# Fitting a minibinder to uroporphyrin-III C-methyltransferase

A tryptophan sits in a loop of uroporphyrin-III C-methyltransferase, with an arginine two places away on either side. That loop and a nearby helix form most of the site for our 91-residue helical minibinder. The structures are computed, and every effect on binding is a model's judgment of the interface, with nothing measured.

The target: MGKLLWKRVYDLPEKGDGFRILADRLWPRGISKEKACISEWAKEITPSSGLRQAYHRSEIDYKTFSELYAKELVQNPCTKDFTDKIKAELKNRNVTVLYANKDVEQSHIPVLQRFIEKVLNG

The starting binder: SNEIDKMVRKDAIDLQKKLKKVPPEEREEKMLDFADMQFRKALGDDEEVRKKRKKLRKETKEDFEMARKLGDVNYEDLLDKMIMDLKEKLR

Folding the sequences together gives this model.
């Protein structure tokens, strides 16, 4: 069984990254598709546009954003396919979830990480 | 900083409403002009502020260009990204 890894998309791709999933809505600046070595771009499991706008406009705080995004992940019809793909790839190699945001602790990534880990351990 | 966040939030809501009434080909420049205006209102226009303003403008144009190249232009998402970057640079 491979491991679930997390790193910035701007970090150099490594052989041990295995299956590389980009978990951001927009493509990262300054990196081509060829250089990013992305296996899958998982736009559909990122926070909704409305939720993201409310947070980025300071209409809601991070705690509220985190709770609402966790609910979105539970209700999102794409979530099962996303987690099933991760489970399948982990049978043969590592899976690395990539993100662009440098302020990771104030982003959607900690919420997504806890969600995936819960699904994998359940 | 709270007053800056409040100002940007109010003005961003107004911009989003205006963009719905604007042809798509004009939306990018209106977004860029909005960011320039927010810098001038919040920090004035000295040389250091001009450097921050020009950097945001360049980065936002790169986002527009990449979205067009990928065939996935969503102006709500692009505005959201610009607002996040703007607030960081105004801090």
């Amino acid at each position: 069984m491979g491991k679930l890894l997390w790193k910035r998309v701007y970090d150099l791709p490594e052989k041990g990254d295995g299956f590389r999933i980009l978990a951001d809505r927009l493509w990262p600046r300054g990196i081509s598709k060829e250089k990013a070595c992305i296996s899958e771009w998982a736009k559909e499991i990122t926070p909704s546009s409305g939720l993201r706008q409310a947070y980025h406009r300071s209409e809601i705080d991070y705690k509220t954003f985190s709770e609402l995004y966790a609910k979105e992940l539970v209700q999102n019809p794409c979530t099962k396919d996303f987690t099933d793909k991760i489970k399948a790839e982990l049978k043969n190699r590592n899976v690395t979830v990539l993100y662009a945001n440098k302020d990771v602790e104030q982003s959607h990534i900690p919420v997504l990480q806890r969600f995936i880990e819960k699904v994998l351990n359940g | 900083s709270n007053e800056i966040d409040k100002m940007v939030r109010k003005d961003a809501i107004d911009l989003q409403k205006k963009l719905k009434k604007v042809p798509p080909e004009e939306r990018e420049e209106k977004m860029l002009d909005f960011a320039d205006m927010q810098f001038r209102k919040a920090l004035g226009d000295d040389e250091e502020v001009r450097k921050k303003r020009k950097k945001l403008r360049k980065e936002t144009k790169e986002d527009f260009e990449m979205a067009r190249k990928l065939g996935d232009v969503n102006y709500e998402d692009l505005l959201d990204k610009m607002i996040m970057d703007l607030k960081e640079k105004l801090r």

Each mutant makes one change to the working design, the best binder so far.

## Leucine in place of Glu59

The binder's Glu59, in helix 3, lies against target Arg29, making a salt bridge and a backbone hydrogen bond. If the binder carried leucine here, would binding get stronger?

Yes, it is predicted to, and Leu59 enters the working design. Only the packing on Arg29 remains, while binder Asp72 gains contact with target Lys43. Arginine has a hydrocarbon stem beneath its charged tip, and an aliphatic neighbour probably suits that stem.

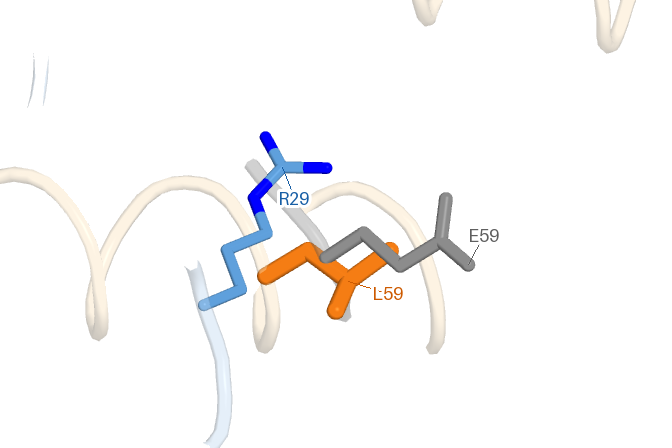
Leucine (orange) in place of Glu59 (gray), beside target Arg29 (blue). In every panel, a dashed line is a polar contact in that particular model; the description keeps to bonds found in a majority of the models.

## Leucine in place of Asp72

Asp72, in a binder loop, forms salt bridges with target Arg25 and Lys43 and rests against Trp41. Suppose the working design acquires leucine here: which way does binding move?

Sharply downward, the prediction says, so Asp72 stays. The model cannot place this mutant on the target with confidence, leaving no new contacts to read. Plausibly, the two positive target residues need an acidic partner.

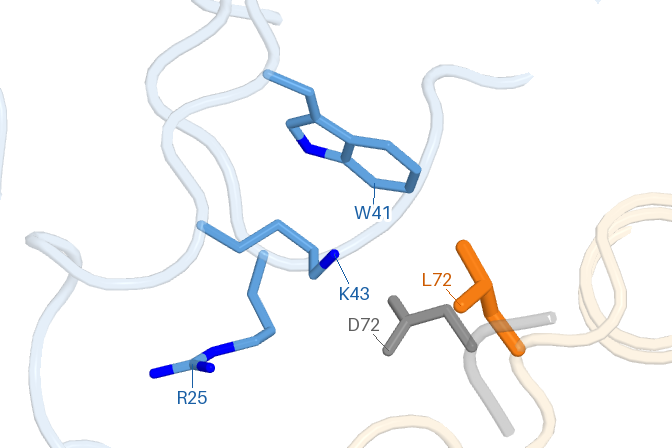
Leucine in place of Asp72, with target Arg25, Trp41 and Lys43.

## Arginine in place of Asn74

The binder's loop residue Asn74 only grazes target Arg25. With arginine here, does the mutant hold on as well as before?

No, its modelled hold is far weaker, and we keep Asn74. Arg74 finds no stable partner, binder Asp72 loses its bridge to target Arg25, and some packing on target Arg29 and Lys43 disappears. A positive charge so near Arg25 may unsettle the surrounding contacts.

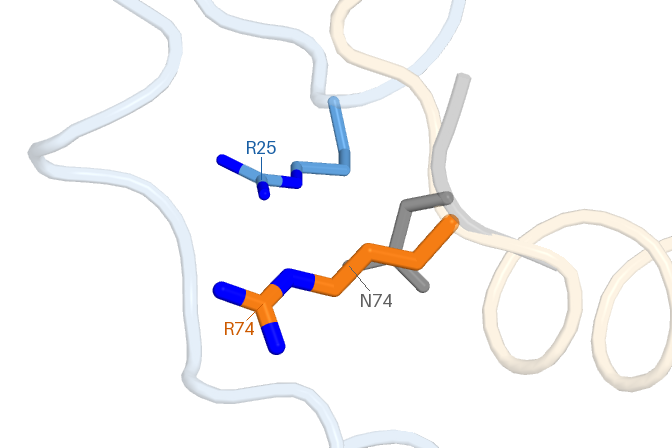
Arginine in place of Asn74, with target Arg25.

## Arginine in place of Lys81

Lys81, in binder helix 4, touches target Leu26 and sits near the like charge of Arg29. Should we expect arginine to leave binding intact, or alter it?

Expect it to alter binding for the better, so Arg81 joins the working design. It keeps the Leu26 contact, lies against Arg29 and hydrogen-bonds to the backbone of target Trp27. Binder Asp77 now reaches Leu26 too. The broad guanidinium group apparently adds enough to outweigh the remaining repulsion.

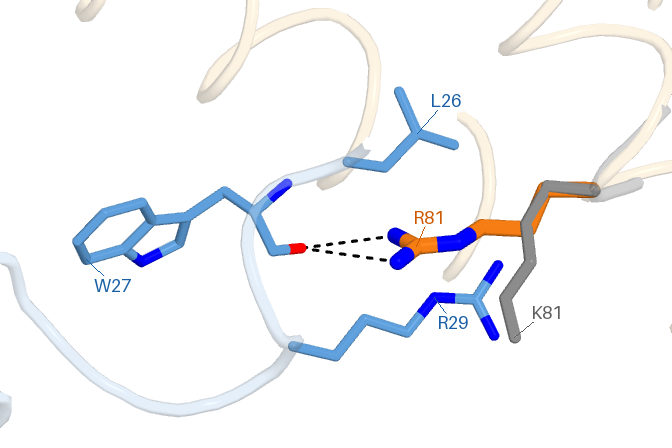
Arginine in place of Lys81, with target Leu26, Trp27 and Arg29.

## Glutamate in place of Leu59

The binder's Leu59 rests on target Arg29. With Arg81 now present, where does a return to glutamate stand relative to the working design?

Behind it in predicted binding, so leucine remains. Glu59 touches Arg29 and restores the salt bridge, while binder Glu76 loses packing and a hydrogen bond with target Gln53. The bridge may not repay the cost of drawing a charged group out of water.

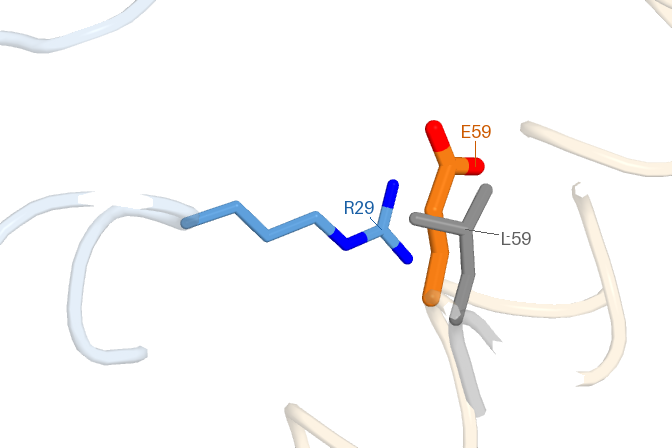
Glutamate in place of Leu59, with target Arg29.

## Glutamine in place of Glu76

Glu76, in binder helix 4, meets Ser49 and Gln53 on the target helix and hydrogen-bonds to the latter. If the binder carried glutamine instead, would binding strengthen?

No, it is predicted to weaken greatly, and Glu76 stays. Gln76 hardly brushes those residues, and the binder's Leu78 and Asp80 lose hold of target Leu26 and His56, respectively. Since the two side chains are nearly the same size, the lost negative charge is the likely cause on this positive surface.

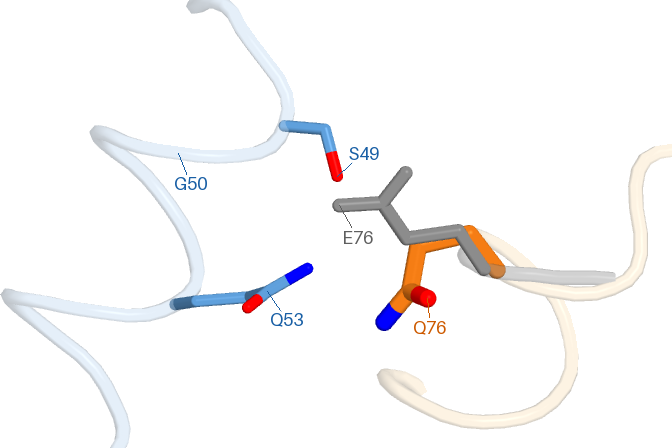
Glutamine in place of Glu76, with target Ser49, Gly50 and Gln53.

## Alanine in place of Leu78

Leu78, also in binder helix 4, sits against target Leu26. Imagine trimming it to alanine: in which direction does binding go?

Downward, by the computation, so we retain leucine. Ala78 makes no lasting target contact, and binder Asp77 also loses Leu26. A methyl group seems too short to maintain this hydrophobic patch.

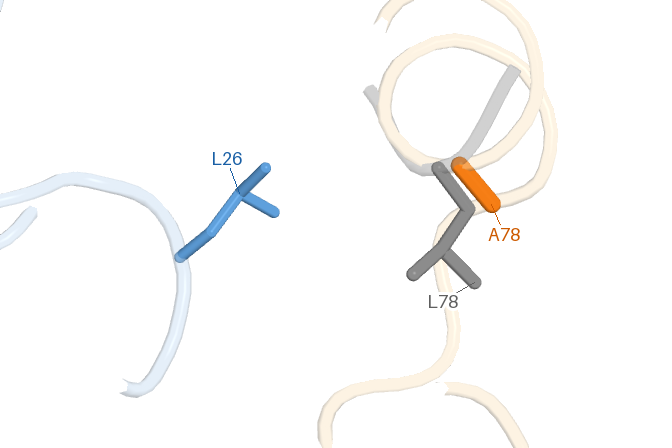
Alanine in place of Leu78, with target Leu26.

## Glutamate in place of Gln16

Gln16, in binder helix 1, hydrogen-bonds to target Arg57. Does a glutamate mutant still grip the target as well?

Yes, about as well in the model, and the working design keeps Gln16. Glu16 forms a salt bridge with Arg57, but binder Ile13 loses its contact with that arginine. The gain and loss may cancel.

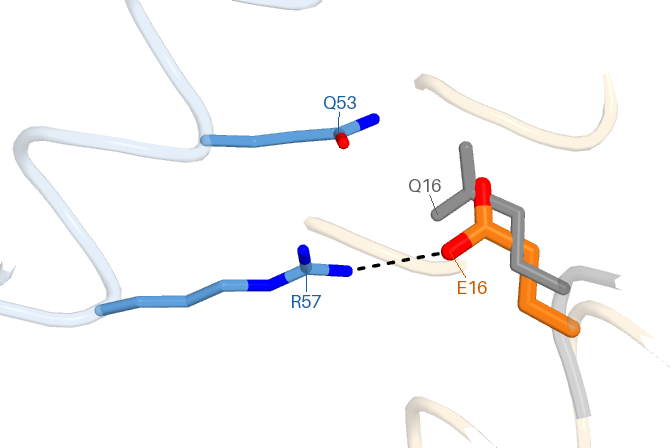
Glutamate in place of Gln16, with target Gln53 and Arg57.

## Phenylalanine in place of Leu59

Return to the binder's Leu59, lying against target Arg29. Should we expect phenylalanine to preserve binding, or shift it?

The predicted shift is for the worse, so Leu59 stays. The ring still meets Arg29, while binder Glu76 loses packing and a hydrogen bond with target Gln53. Those losses need not be the cause; a bulky, rigid ring may simply fit less well than an aliphatic chain.

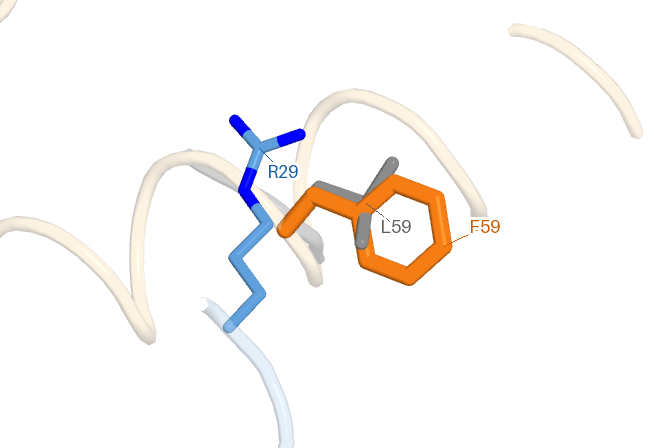
Phenylalanine in place of Leu59, with target Arg29.

## Aspartate in place of Arg81

The binder's Arg81 touches target Leu26, bonds to the Trp27 backbone and lies against Arg29 despite their like charges. Where does an aspartate mutant stand against the working design?

Far behind in computed binding, and Arg81 remains. Asp81 keeps Leu26 and, along with binder Asp80, gains a salt bridge to target Arg52, while binder Asp85 settles against Arg29. But position 81 loses Trp27 and Arg29, and binder Asp72 loses its bridge to target Arg25. Reach and hydrogen-bond donation, which lysine offers in part, seem to matter more here than opposite charge.

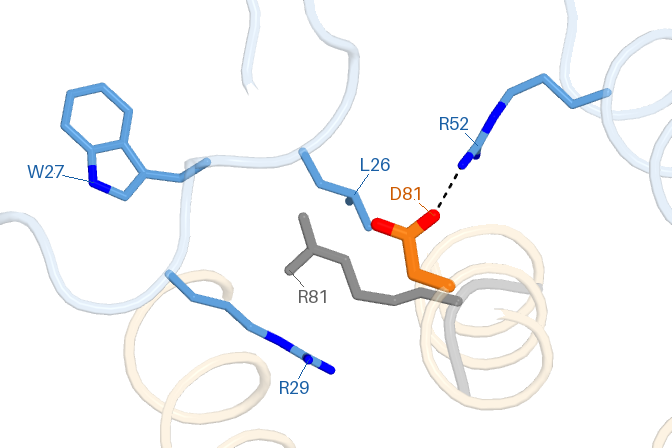
Aspartate in place of Arg81, with target Leu26, Trp27, Arg29 and Arg52.

## Aspartate in place of Arg9

Arg9, in binder helix 1, leans on target Arg57. If the binder carried aspartate here, would it bind more tightly?

Yes, tighter binding is predicted, and Asp9 enters the working design. It still touches Arg57, though no salt bridge appears, and binder Glu76 gives up packing and a hydrogen bond with target Gln53. The contacts do not explain the gain, but relief of repulsion between two arginines is a reasonable guess.

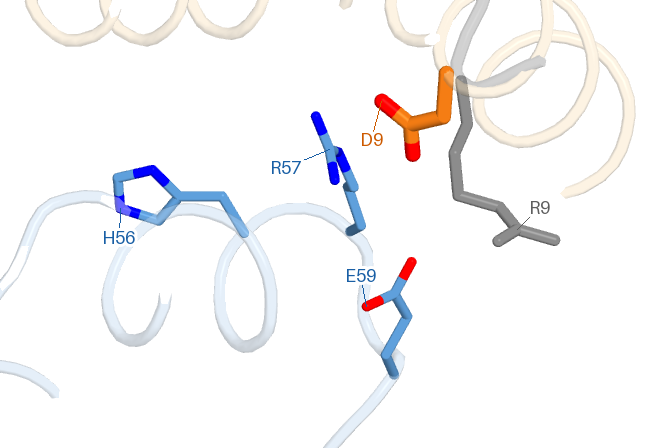
Aspartate in place of Arg9, with the target's His56, Arg57 and Glu59.

## Phenylalanine in place of Leu78

The binder's Leu78 makes its hydrophobic contact with target Leu26. Suppose it grows into phenylalanine: which way does binding move?

Downward, the model suggests, so leucine stays. Phe78 still touches Leu26, and binder Asp80 even gains a salt bridge with target Arg52, so the contacts leave the decline unexplained. With alanine also behind, this spot seems to prefer leucine's size and shape.

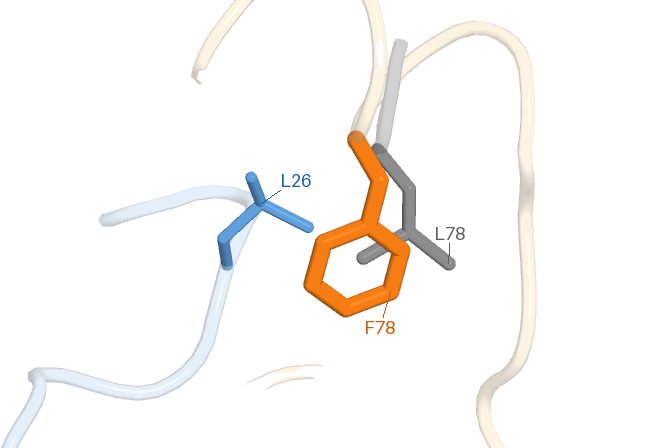
Phenylalanine in place of Leu78, with target Leu26.

## Leucine in place of Met84

Met84, in binder helix 4, rests against target His56. With leucine here, does the mutant hold on as well as before?

Yes, its predicted hold is about the same, and we continue with Met84. Leu84 also meets His56, suggesting that either nonpolar chain can cover the histidine.

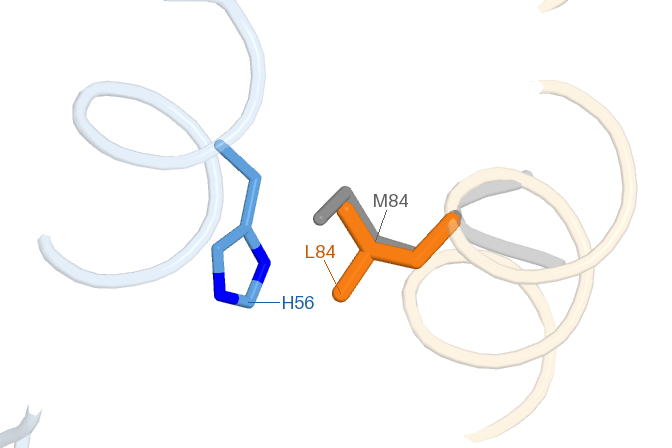
Leucine in place of Met84, with target His56.

## Valine in place of Leu59

The binder's Leu59 still lies on target Arg29. Should we expect the smaller valine to leave binding intact, or alter it?

Expect it to leave binding intact, with Leu59 remaining in the working design. Val59 keeps the Arg29 contact. Across the four residues tried here, the preference appears to be for a modest, branched aliphatic chain over an acid or a large ring.

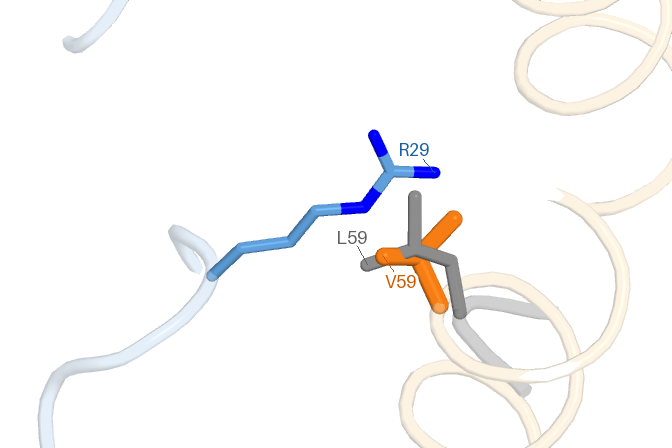
Valine in place of Leu59, with target Arg29.

## Glycine in place of Asp85

Asp85, in binder helix 4, forms a salt bridge with target Arg29. Where does a glycine mutant stand relative to the working design?

Roughly level in modelled binding, and the change is not carried forward. Gly85 has no consistent contact with the target. The bridge may be worth little, perhaps because binder Asp63 also pairs with Arg29.

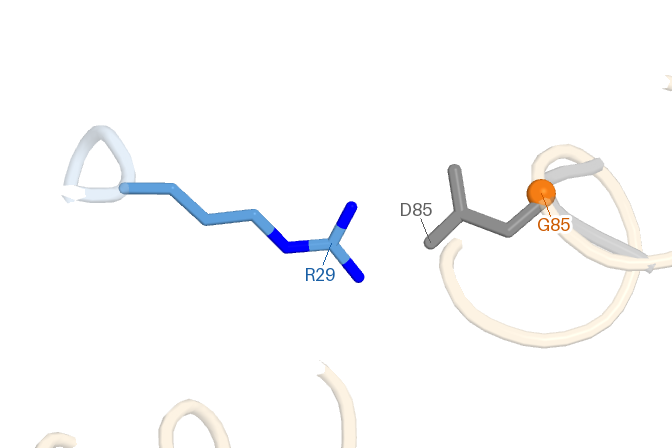
Glycine in place of Asp85, with target Arg29.

## Aspartate in place of Glu76

The binder's Glu76 now meets target Gln53 only through a backbone hydrogen bond. If it were shortened to aspartate, would binding get stronger?

No, predicted binding stays about the same, and we keep Glu76. Asp76 preserves the backbone bond. Set beside the glutamine mutant, this suggests that charge counts for more here than length.

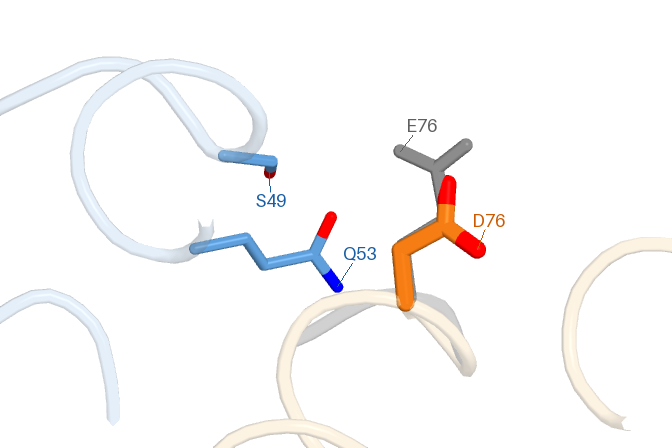
Aspartate in place of Glu76, with target Ser49 and Gln53.

## Glutamate in place of Asp85

Consider again the binder's Asp85, paired with target Arg29. Suppose it lengthens to glutamate: where does binding go?

Probably nowhere, as the prediction is flat, and Asp85 stays. Glu85 makes the same salt bridge. Since glycine also comes out level, the position appears tolerant.

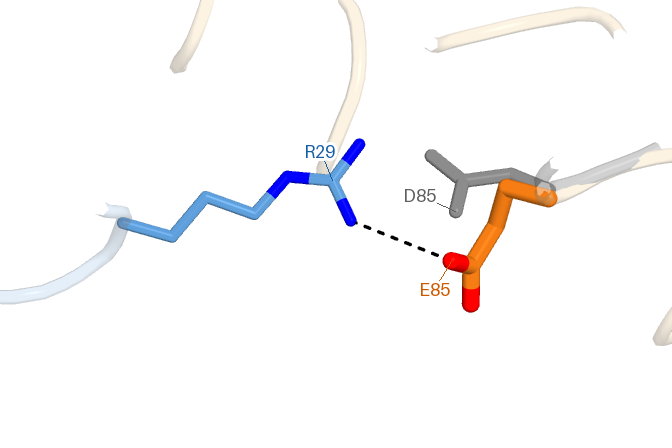
Glutamate in place of Asp85, with target Arg29.

## The design with Asp9, Leu59 and Arg81

The best design overall carries aspartate in place of Arg9, leucine in place of Glu59 and arginine in place of Lys81. Its predicted binding is far better than the starting binder's, and its interface is modelled with confidence.

Its sequence: SNEIDKMVDKDAIDLQKKLKKVPPEEREEKMLDFADMQFRKALGDDEEVRKKRKKLRKLTKEDFEMARKLGDVNYEDLLDRMIMDLKEKLR

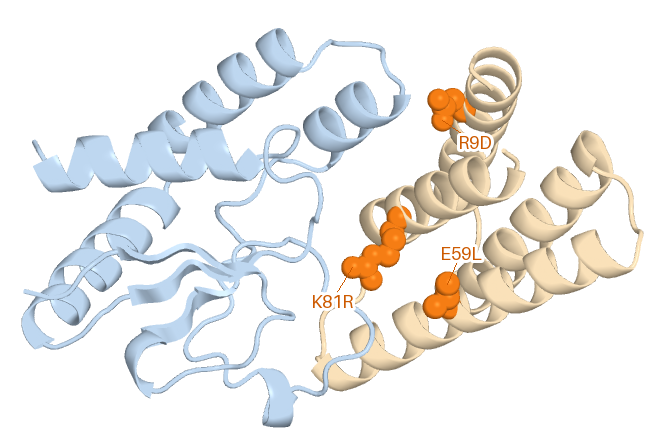
The whole final complex, with the target pale blue, the binder pale orange and the side chains that differ from the start as orange spheres.

So what does this target want from a binder? The predictions favor acids facing its many positive residues: aspartate at binder position 72 for target Arg25 and Lys43, either acid at 76, and aspartate over arginine at 9. They also favor close fit along the target loop, with binder leucine or valine at 59 against Arg29, leucine at 78 against Leu26, and arginine at 81 reaching the Trp27 backbone.

The binder's Met66 and Leu70 cover target Trp27, its Asp77 bridges target Arg25 and Arg52, and its Asp80 bonds to target His56, though no mutant tests these positions. Binder positions 16, 84 and 85 tolerate the changes tried.

In the binder, the predictions discourage removing the charge at 72 or 76, putting arginine at 74, trimming 78 to alanine, and placing phenylalanine at 59 or 78. They also discourage glutamate at 59 and aspartate at 81, where a side chain that fits seems to be worth more than another salt bridge.